# Fitting a minibinder to NirD

This site on NirD, the small subunit of nitrite reductase from Mycobacteriales, poses a mixed chemical problem. A binder must cover a strand surface bearing a tryptophan and a valine, follow a glycine turn, and accommodate the arginines and histidine nearby.

Target sequence: MTVVDTPAVGSREHTMSDARRNTVADGRLEWTSACSLRHLIPGRGVAVLLRGGEQVALFLLEDGSLRALGNIDPYGNAAVMSRGLVGDRGGEPTVASPLLKQVFSLIDGRCLDDESVRLPVYDVRVWGGVVQVHSVLRRTSA

Starting binder, 90 residues: SNYASDAAQEGLMSKINARLEKAKAKGRPLTKKEIEDLMKKTEKEVRKFVKEEDVSNKEILDMLQNSLVVLFSDEPELVAFVKKLFAEIQ

Predicted complex (target, then binder):
Amino acid sequence: MTVVDTPAVGSREHTMSDARRNTVADGRLEWTSACSLRHLIPGRGVAVLLRGGEQVALFLLEDGSLRALGNIDPYGNAAVMSRGLVGDRGGEPTVASPLLKQVFSLIDGRCLDDESVRLPVYDVRVWGGVVQVHSVLRRTSA
Amino acid sequence: SNYASDAAQEGLMSKINARLEKAKAKGRPLTKKEIEDLMKKTEKEVRKFVKEEDVSNKEILDMLQNSLVVLFSDEPELVAFVKKLFAEIQ
Repeated sequence: MTVVDTPAVGSREHTMSDARRNTVADGRLEWTSACSLRHLIPGRGVAVLLRGGEQVALFLLEDGSLRALGNIDPYGNAAVMSRGLVGDRGGEPTVASPLLKQVFSLIDGRCLDDESVRLPVYDVRVWGGVVQVHSVLRRTSA
Repeated sequence: SNYASDAAQEGLMSKINARLEKAKAKGRPLTKKEIEDLMKKTEKEVRKFVKEEDVSNKEILDMLQNSLVVLFSDEPELVAFVKKLFAEIQ
């Protein structure tokens, strides 16, 4: 919630988001600065608005790893996944939607009880104490 | 030129973050003096980085500005300072 409530950072920079031919690598320009790492609570998520308007749920897990997936619950069509219950099934980290309790893998975004449903997943990094989320969807081989 | 290494950028951000975290570890709101000290040291370090890495690339400067605004998001005076600093650099 705090990341969504602090939208000034990572908001679209007109010049930087215009897909220009320049000498800066695209990967750097596609990272949205989401929040300070110190603001994340293990086992909890926050909502992040990416450049380009995508809304992402960002989680810090108890083991210190960071995961990000789409914030829109596909069953309820509501932006609530960041408020989901973090858990695990057989060692795989998961989040359950607060609305309809469907459970999604934080690794690849699949719904564990319905393999026809999948949330997008996103790359995450920490850069100088700042958590950044890549606007390009992360693909999985599974 | 329009290049700066990831290591140099990470080093700058890590140093600024460490200073902020040390000030915040006291568990109370930052004083006016602490905020002013953070401003002075941050400005010195950013200007040194821009000069030494020969950073003229607007995209890199905008990314650095955004990251500092996020880092300082709890302190409106620091956010305003970062925006003013980067307007002066650019």

All structures and binding verdicts here come from computed models of the interface, not from measurements.

The binder meets the site mainly through helices 1 and 3. Every substitution is made in the binder, and each mutant is compared with the template, meaning the best design so far.

## Helix 1 and the end of helix 3

Problem: Arg19, in helix 1, has no lasting contact with the target. Does R19L weaken predicted binding?

Solution: No, it strengthens it, and this mutant becomes the template. Leu19 makes no lasting contact either, so the interface does not explain the gain. Leucine may help the binder's own fold.

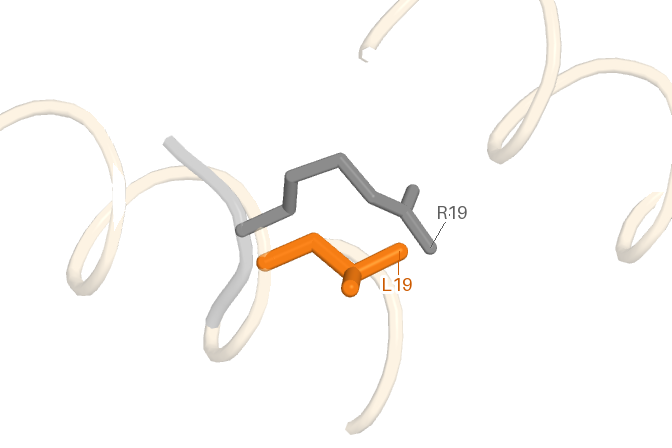
R19L, with no target residue near enough to draw; close-ups show old side chains in gray, new ones in orange and target residues in blue. Here and below, any dashes link polar atoms that lie close in one sampled model; some don't hold up in repeat predictions, and the text doesn't count them.

Problem: Asp74, in the loop after helix 3, hydrogen-bonds to target His39. Rate D74H as positive, negative or null for predicted affinity.

Solution: Strongly negative, most likely. The model finds no reliable placement for the binder. This template may depend on a small acid beside target Arg38 and His39.

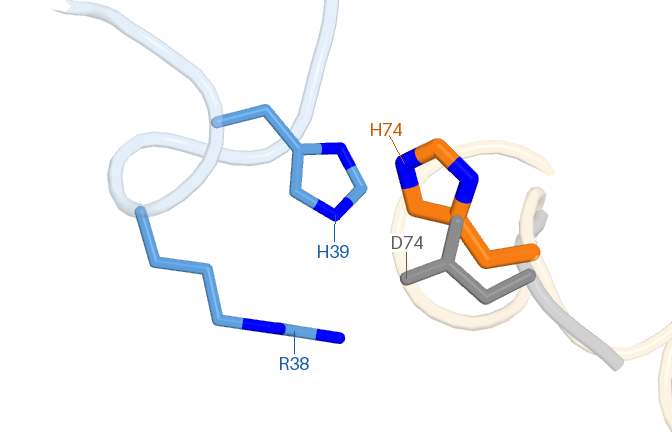
D74H overlaid on the template's pose, near target Arg38 and His39.

Problem: Met13, in helix 1, rests on target Trp127 and Gly128, while Asp74 bonds to target His39. Suppose M13R/D74E were present. Would predicted binding be poorer?

Solution: Yes, much poorer. The binder docks differently, with Arg13 lying against and hydrogen-bonding to target His39, and Glu74 grazing target Arg44 and Arg83. Losing methionine's nonpolar contact may contribute, but the two effects cannot be separated.

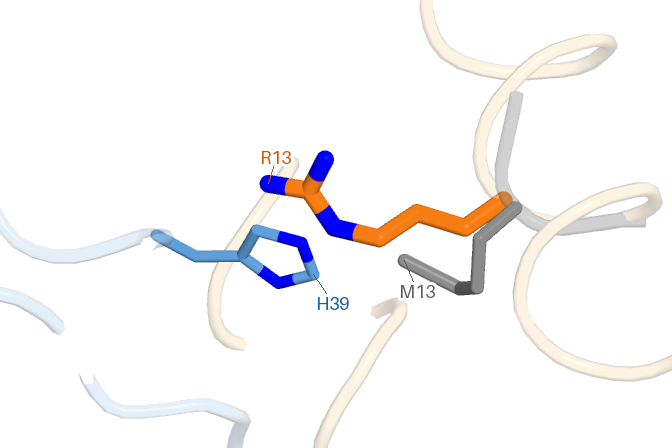
M13R beside target His39, with the old binder overlaid on the new pose.

Problem: Leu71, in helix 3, sits against target Val130. Make a call on L71I: keep, cut or indifferent?

Solution: Cut; predicted binding worsens. Ile71 still meets Val130 and binder Val70 gains contact with target Ser36, but binder Glu59 now approaches the like charge of target Glu30. Branching next to the backbone may alter how the helix sits.

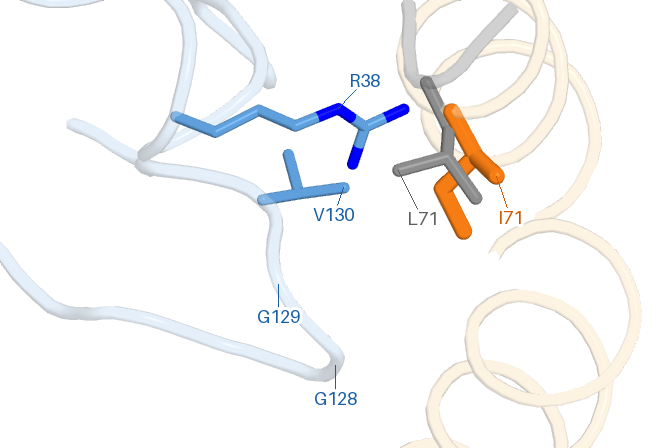
L71I among target Arg38, Gly128, Gly129 and Val130.

## Along helix 1 and across to helix 3

Problem: Glu21, in helix 1, forms a salt bridge with target Arg38. Does E21Y weaken predicted binding?

Solution: Yes, severely, and no convincing complex emerges. Tyrosine is bulky and uncharged, so the lost charge pairing is a likely cause.

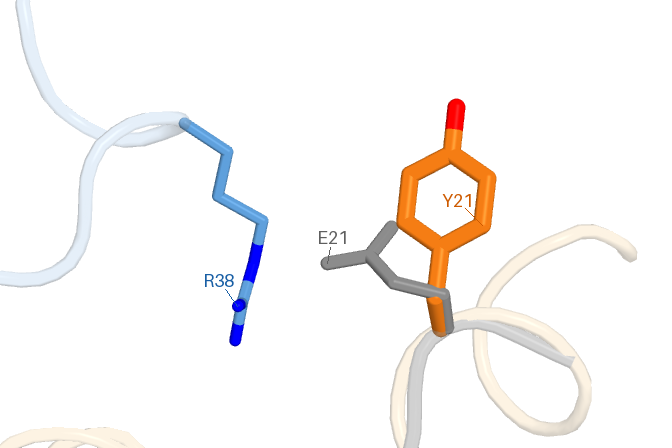
E21Y overlaid on the template's pose, near target Arg38.

Problem: Asn17, in helix 1, lies against target Gly128. Is N17S positive, negative or null for predicted affinity?

Solution: Very negative, most likely. Ser17 only brushes Gly128. Glycine has no side chain to offer, so the binder probably needs more length to reach this turn.

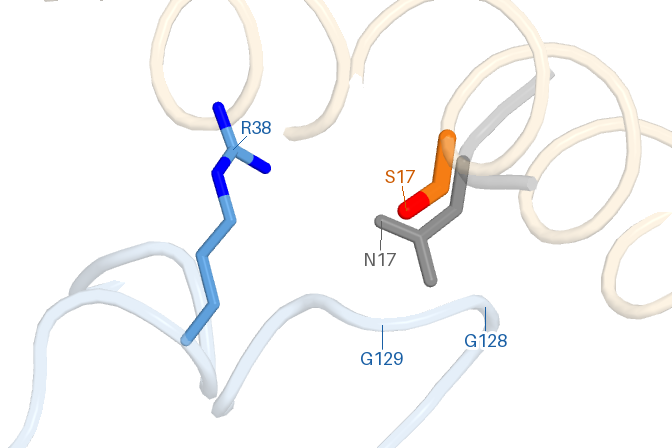
N17S near target Arg38, Gly128 and Gly129.

Problem: Glu10, in helix 1, contacts target Trp127 and hydrogen-bonds to the backbone of target Gly128; Glu21 pairs with target Arg38. With E10A/E21A, would this be a poorer binder in the model?

Solution: Yes, a far poorer one, with no dependable pose. Alanine can replace neither polar interaction, though the share of each loss is unknown.

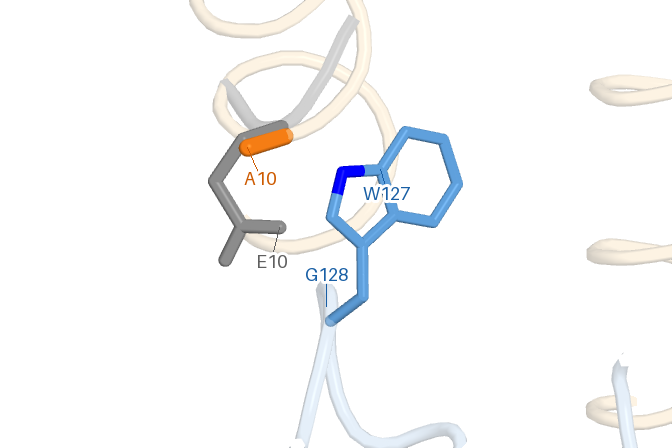
E10A overlaid on the template's pose, near target Trp127 and Gly128.

Problem: Glu59, in helix 3, just grazes target Arg28. Keep E59Y, cut it, or stay indifferent?

Solution: Cut; predicted binding falls sharply and the binder's placement becomes uncertain. So light a contact does not explain so large a loss.

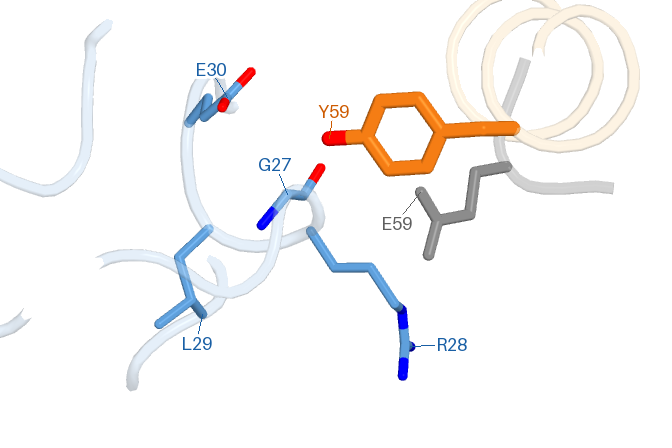
E59Y overlaid on the template's pose, near target Arg28, Leu29 and Glu30.

Problem: Met13 covers target Trp127 and Gly128, and Glu21 pairs with target Arg38. Does M13W/E21Q weaken modelled binding?

Solution: Yes, greatly, leaving no trustworthy pose. Tryptophan may crowd the turn, and glutamine keeps glutamate's shape without its charge. Either could be responsible.

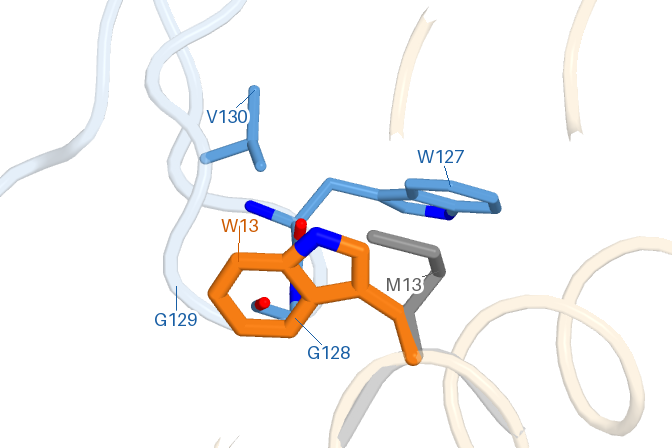
M13W overlaid on the template's pose, near target Trp127 through Val130.

Problem: Asp6, early in helix 1, makes only glancing contact with target Trp127. Rate D6Q for predicted affinity: positive, negative or null?

Solution: Strongly negative, most likely, with no credible docking. The old contact hardly accounts for this, although a short acid may suit a surface bearing arginines.

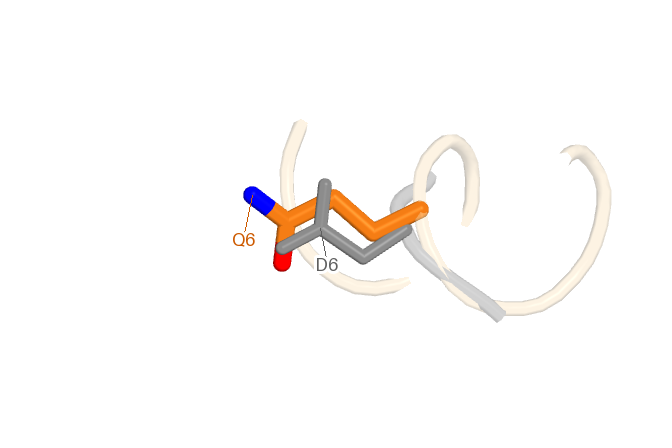
D6Q, with no target residue near enough to draw.

## The strand surface and its Arg38–His39 edge

Problem: Gln9, in helix 1, leans on target Trp127, and Ser67, in helix 3, hydrogen-bonds to target Ser33. Suppose Q9M/S67P were present. Would predicted binding be poorer?

Solution: No, better, and this mutant becomes the template. Met9 lies against target Arg28 and Trp127, and Pro67 also meets Trp127. Binder Asp6 gains contact with Trp127 and a salt bridge to target Arg125, while binder Asn17 reaches target Gly129. Binder Met63 leaves Trp127, and binder Val70 leaves target Val130.

Nonpolar side chains plausibly suit the tryptophan ring, even though proline often disturbs helices. Neither substitution can take the credit alone.

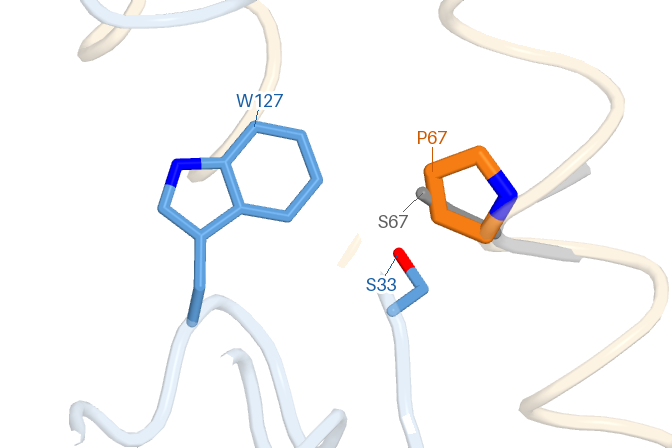
S67P near target Ser33 and Trp127, with the old binder overlaid on the new pose.

Problem: Loop residue Ser73 has no regular target partner, and Asp74 now forms a salt bridge with target Arg38. What is the call on S73E/D74H: keep, cut or indifferent?

Solution: Cut; predicted binding is much worse. Glu73 hydrogen-bonds to target His39 and the backbone of target Ser36, and His74 touches and bonds to His39 too. Binder Asn66 gains a bond to target Ser33 and Val70 returns to target Val130, but Asn17 loses target Gly129. The new bonds may come at the cost of helix 1's fit.

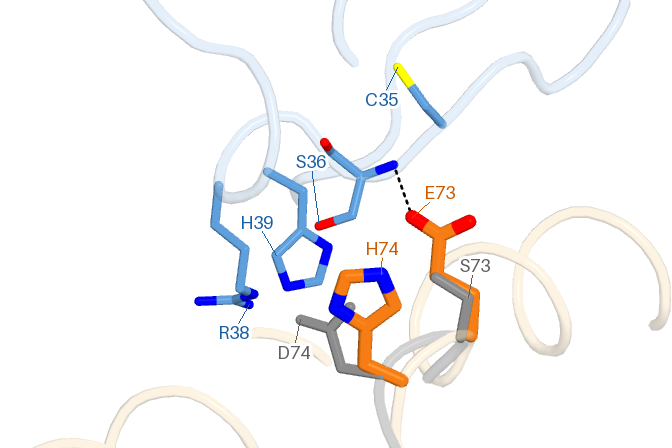
S73E/D74H beside target Cys35, Ser36, Arg38 and His39.

Problem: Ala4, in the loop before helix 1, hydrogen-bonds through its backbone to target Arg28; Met9 contacts Arg28 and Trp127. Does A4M/M9I weaken predicted binding?

Solution: Yes, markedly. The pose shifts, Met4 has no stable partner, and Ile9 keeps only Trp127. Binder Met13 and Asn17 lose target Gly128 and Gly129, and Asp6 loses its hydrogen bond to Trp127. Isoleucine may lack methionine's reach, though this pair cannot establish that.

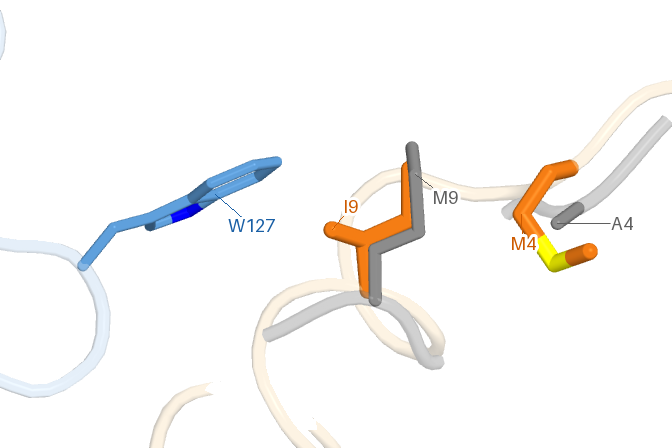
A4M/M9I near target Trp127, with the old binder overlaid on the new pose.

Problem: Ser73 makes no lasting target contact. Rate S73E alone as positive, negative or null for predicted affinity.

Solution: Null, most likely, so the template stays. Glu73 lies against target Cys35 and His39, and hydrogen-bonds to His39 and the Ser36 backbone. These bonds may merely repay the cost of taking a carboxylate away from water.

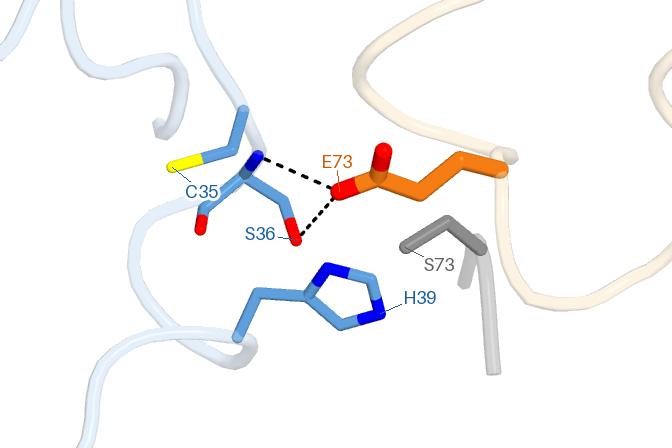
S73E beside target Cys35, Ser36 and His39.

Problem: Leu71 now touches target Gly129 and Val130. With L71V, would the model give a poorer binder?

Solution: Yes, a much poorer one. Val71 keeps only Val130, which binder Pro67 and Val70 now also touch. Binder Asn17 loses Gly129, Lys24 leaves target Arg38, and Asp6 loses its hydrogen bond to target Trp127. Together with L71I, this suggests that leucine's reach and its branching farther from the backbone both matter.

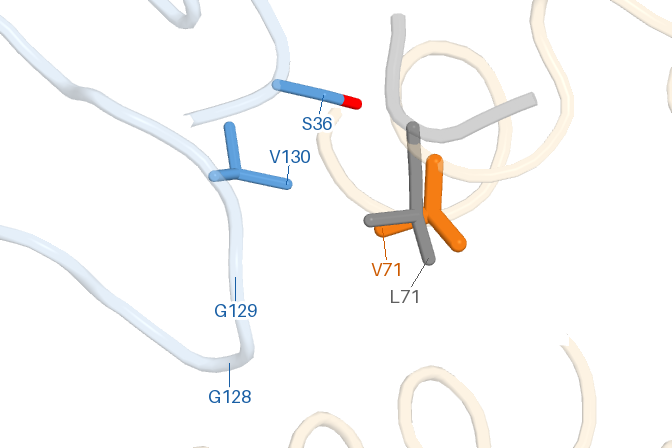
L71V among target Ser36, Gly128, Gly129 and Val130.

Problem: Asp74 pairs with target Arg38 in the present template. Keep, cut or indifferent on D74H alone?

Solution: Indifferent; predicted binding is about flat, and the template stays. His74 trades the salt bridge for contact and a hydrogen bond with target His39. The same substitution fared very badly earlier, so this template may be better anchored elsewhere. S73E and D74H are each tolerated here yet costly together, perhaps because they compete for His39.

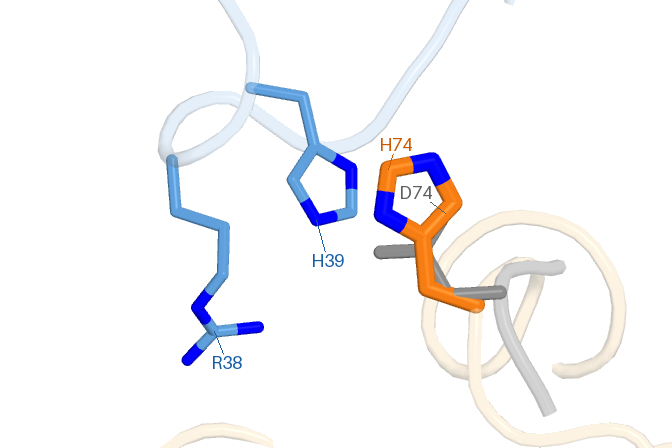
D74H beside target Arg38 and His39.

## Around Arg28 and Trp127

Problem: The backbone of Ala4 hydrogen-bonds to target Arg28. Does A4I weaken predicted binding?

Solution: No, binding looks unaffected, and the template stays. Ile4 holds no persistent contact, so that bond seems dispensable. This points toward M9I in the A4M/M9I loss, without clearing Met4.

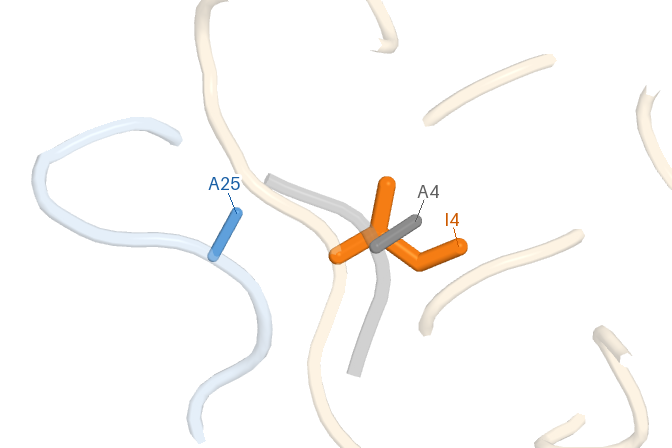
A4I near target Ala25, with the old binder overlaid on the new pose.

Problem: Asp6 touches target Arg28 and Trp127, hydrogen-bonds to Trp127 and pairs with target Arg125. Ser14, in helix 1, skims target Gly128. Is D6W/S14T positive, negative or null for predicted affinity?

Solution: Very negative, most likely. Trp6 only rests on Trp127, and Thr14 still skims Gly128. Binder Met9, Met13 and Met63 lose target Arg28, Gly128 and Leu29, respectively. Removing the acid is the likelier cause, consistent with D6Q, but S14T is not tested alone.

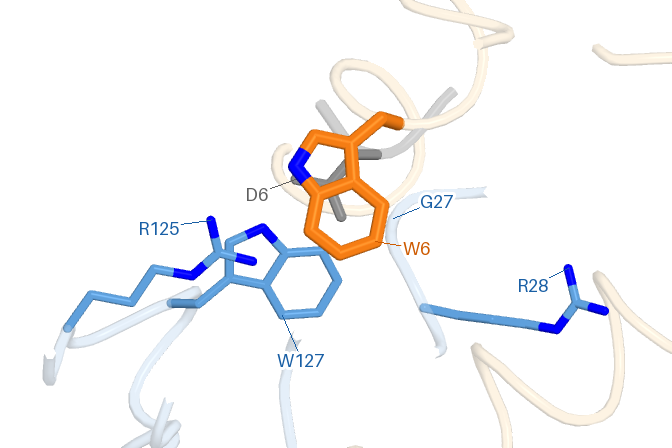
D6W among target Gly27, Arg28, Arg125 and Trp127.

Problem: Pro67 sits against target Trp127. Suppose P67L were present. Would predicted binding be poorer?

Solution: Yes, far poorer. Leu67 reaches target Trp127, Val130 and Gln132, but the pose shifts. Asp6 loses its hydrogen bond to Trp127, Met13 leaves target Gly128, and Met63 leaves target Leu29. The larger side chain probably displaces the binder, or proline's effect on the helix is missed.

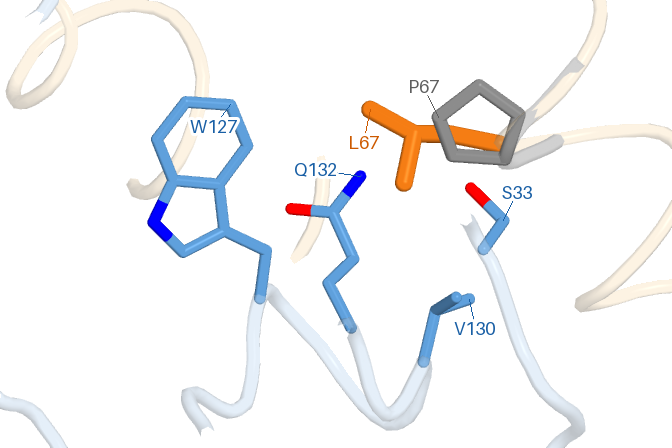
P67L near target Ser33, Trp127, Val130 and Gln132, with the old binder overlaid on the new pose.

## What the target asks of a binder

The best design carries Q9M/R19L/S67P. It has a confidently modelled interface and is predicted to bind far better than the starting binder.

Final sequence: SNYASDAAMEGLMSKINALLEKAKAKGRPLTKKEIEDLMKKTEKEVRKFVKEEDVSNKEILDMLQNPLVVLFSDEPELVAFVKKLFAEIQ

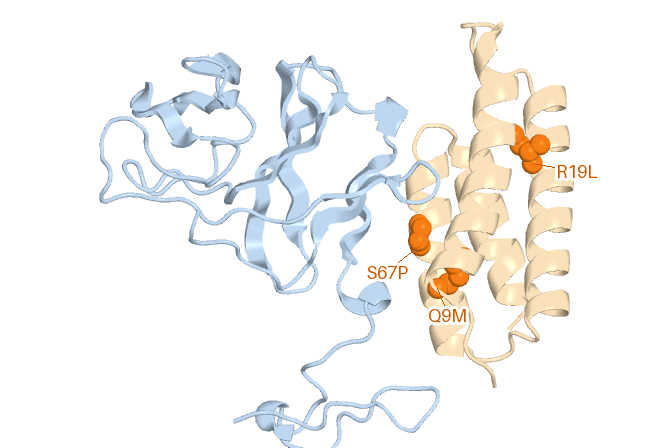
The final complex, with the target pale blue, the binder pale orange and side chains that differ from the start as orange spheres.

The predictions favor a close, largely nonpolar fit around target Trp127, from flexible Met9 and Met13 and compact Pro67, with Glu10 alongside. At the glycine turn and Val130, they favor the reach of binder Asn17 and Leu71. Binder Met63 covers target Arg28 and Leu29, and Val70 covers target Ser33 and Cys35, though neither is varied. Leu19 is favored without touching the target.

They also favor acids facing the target's arginines: Asp6 at Arg125 and Glu21 at Arg38. Every mutant lacking either is predicted to bind far worse. Binder positions 4, 73 and 74 tolerate the single substitutions tried on the final template, without gain.

The predictions argue against serine at 17, isoleucine or valine at 71, leucine at 67, tyrosine at 59, and Glu73 combined with His74. On this surface, added contacts offer no predicted benefit when they pull helix 1 away from Trp127 and the glycine turn.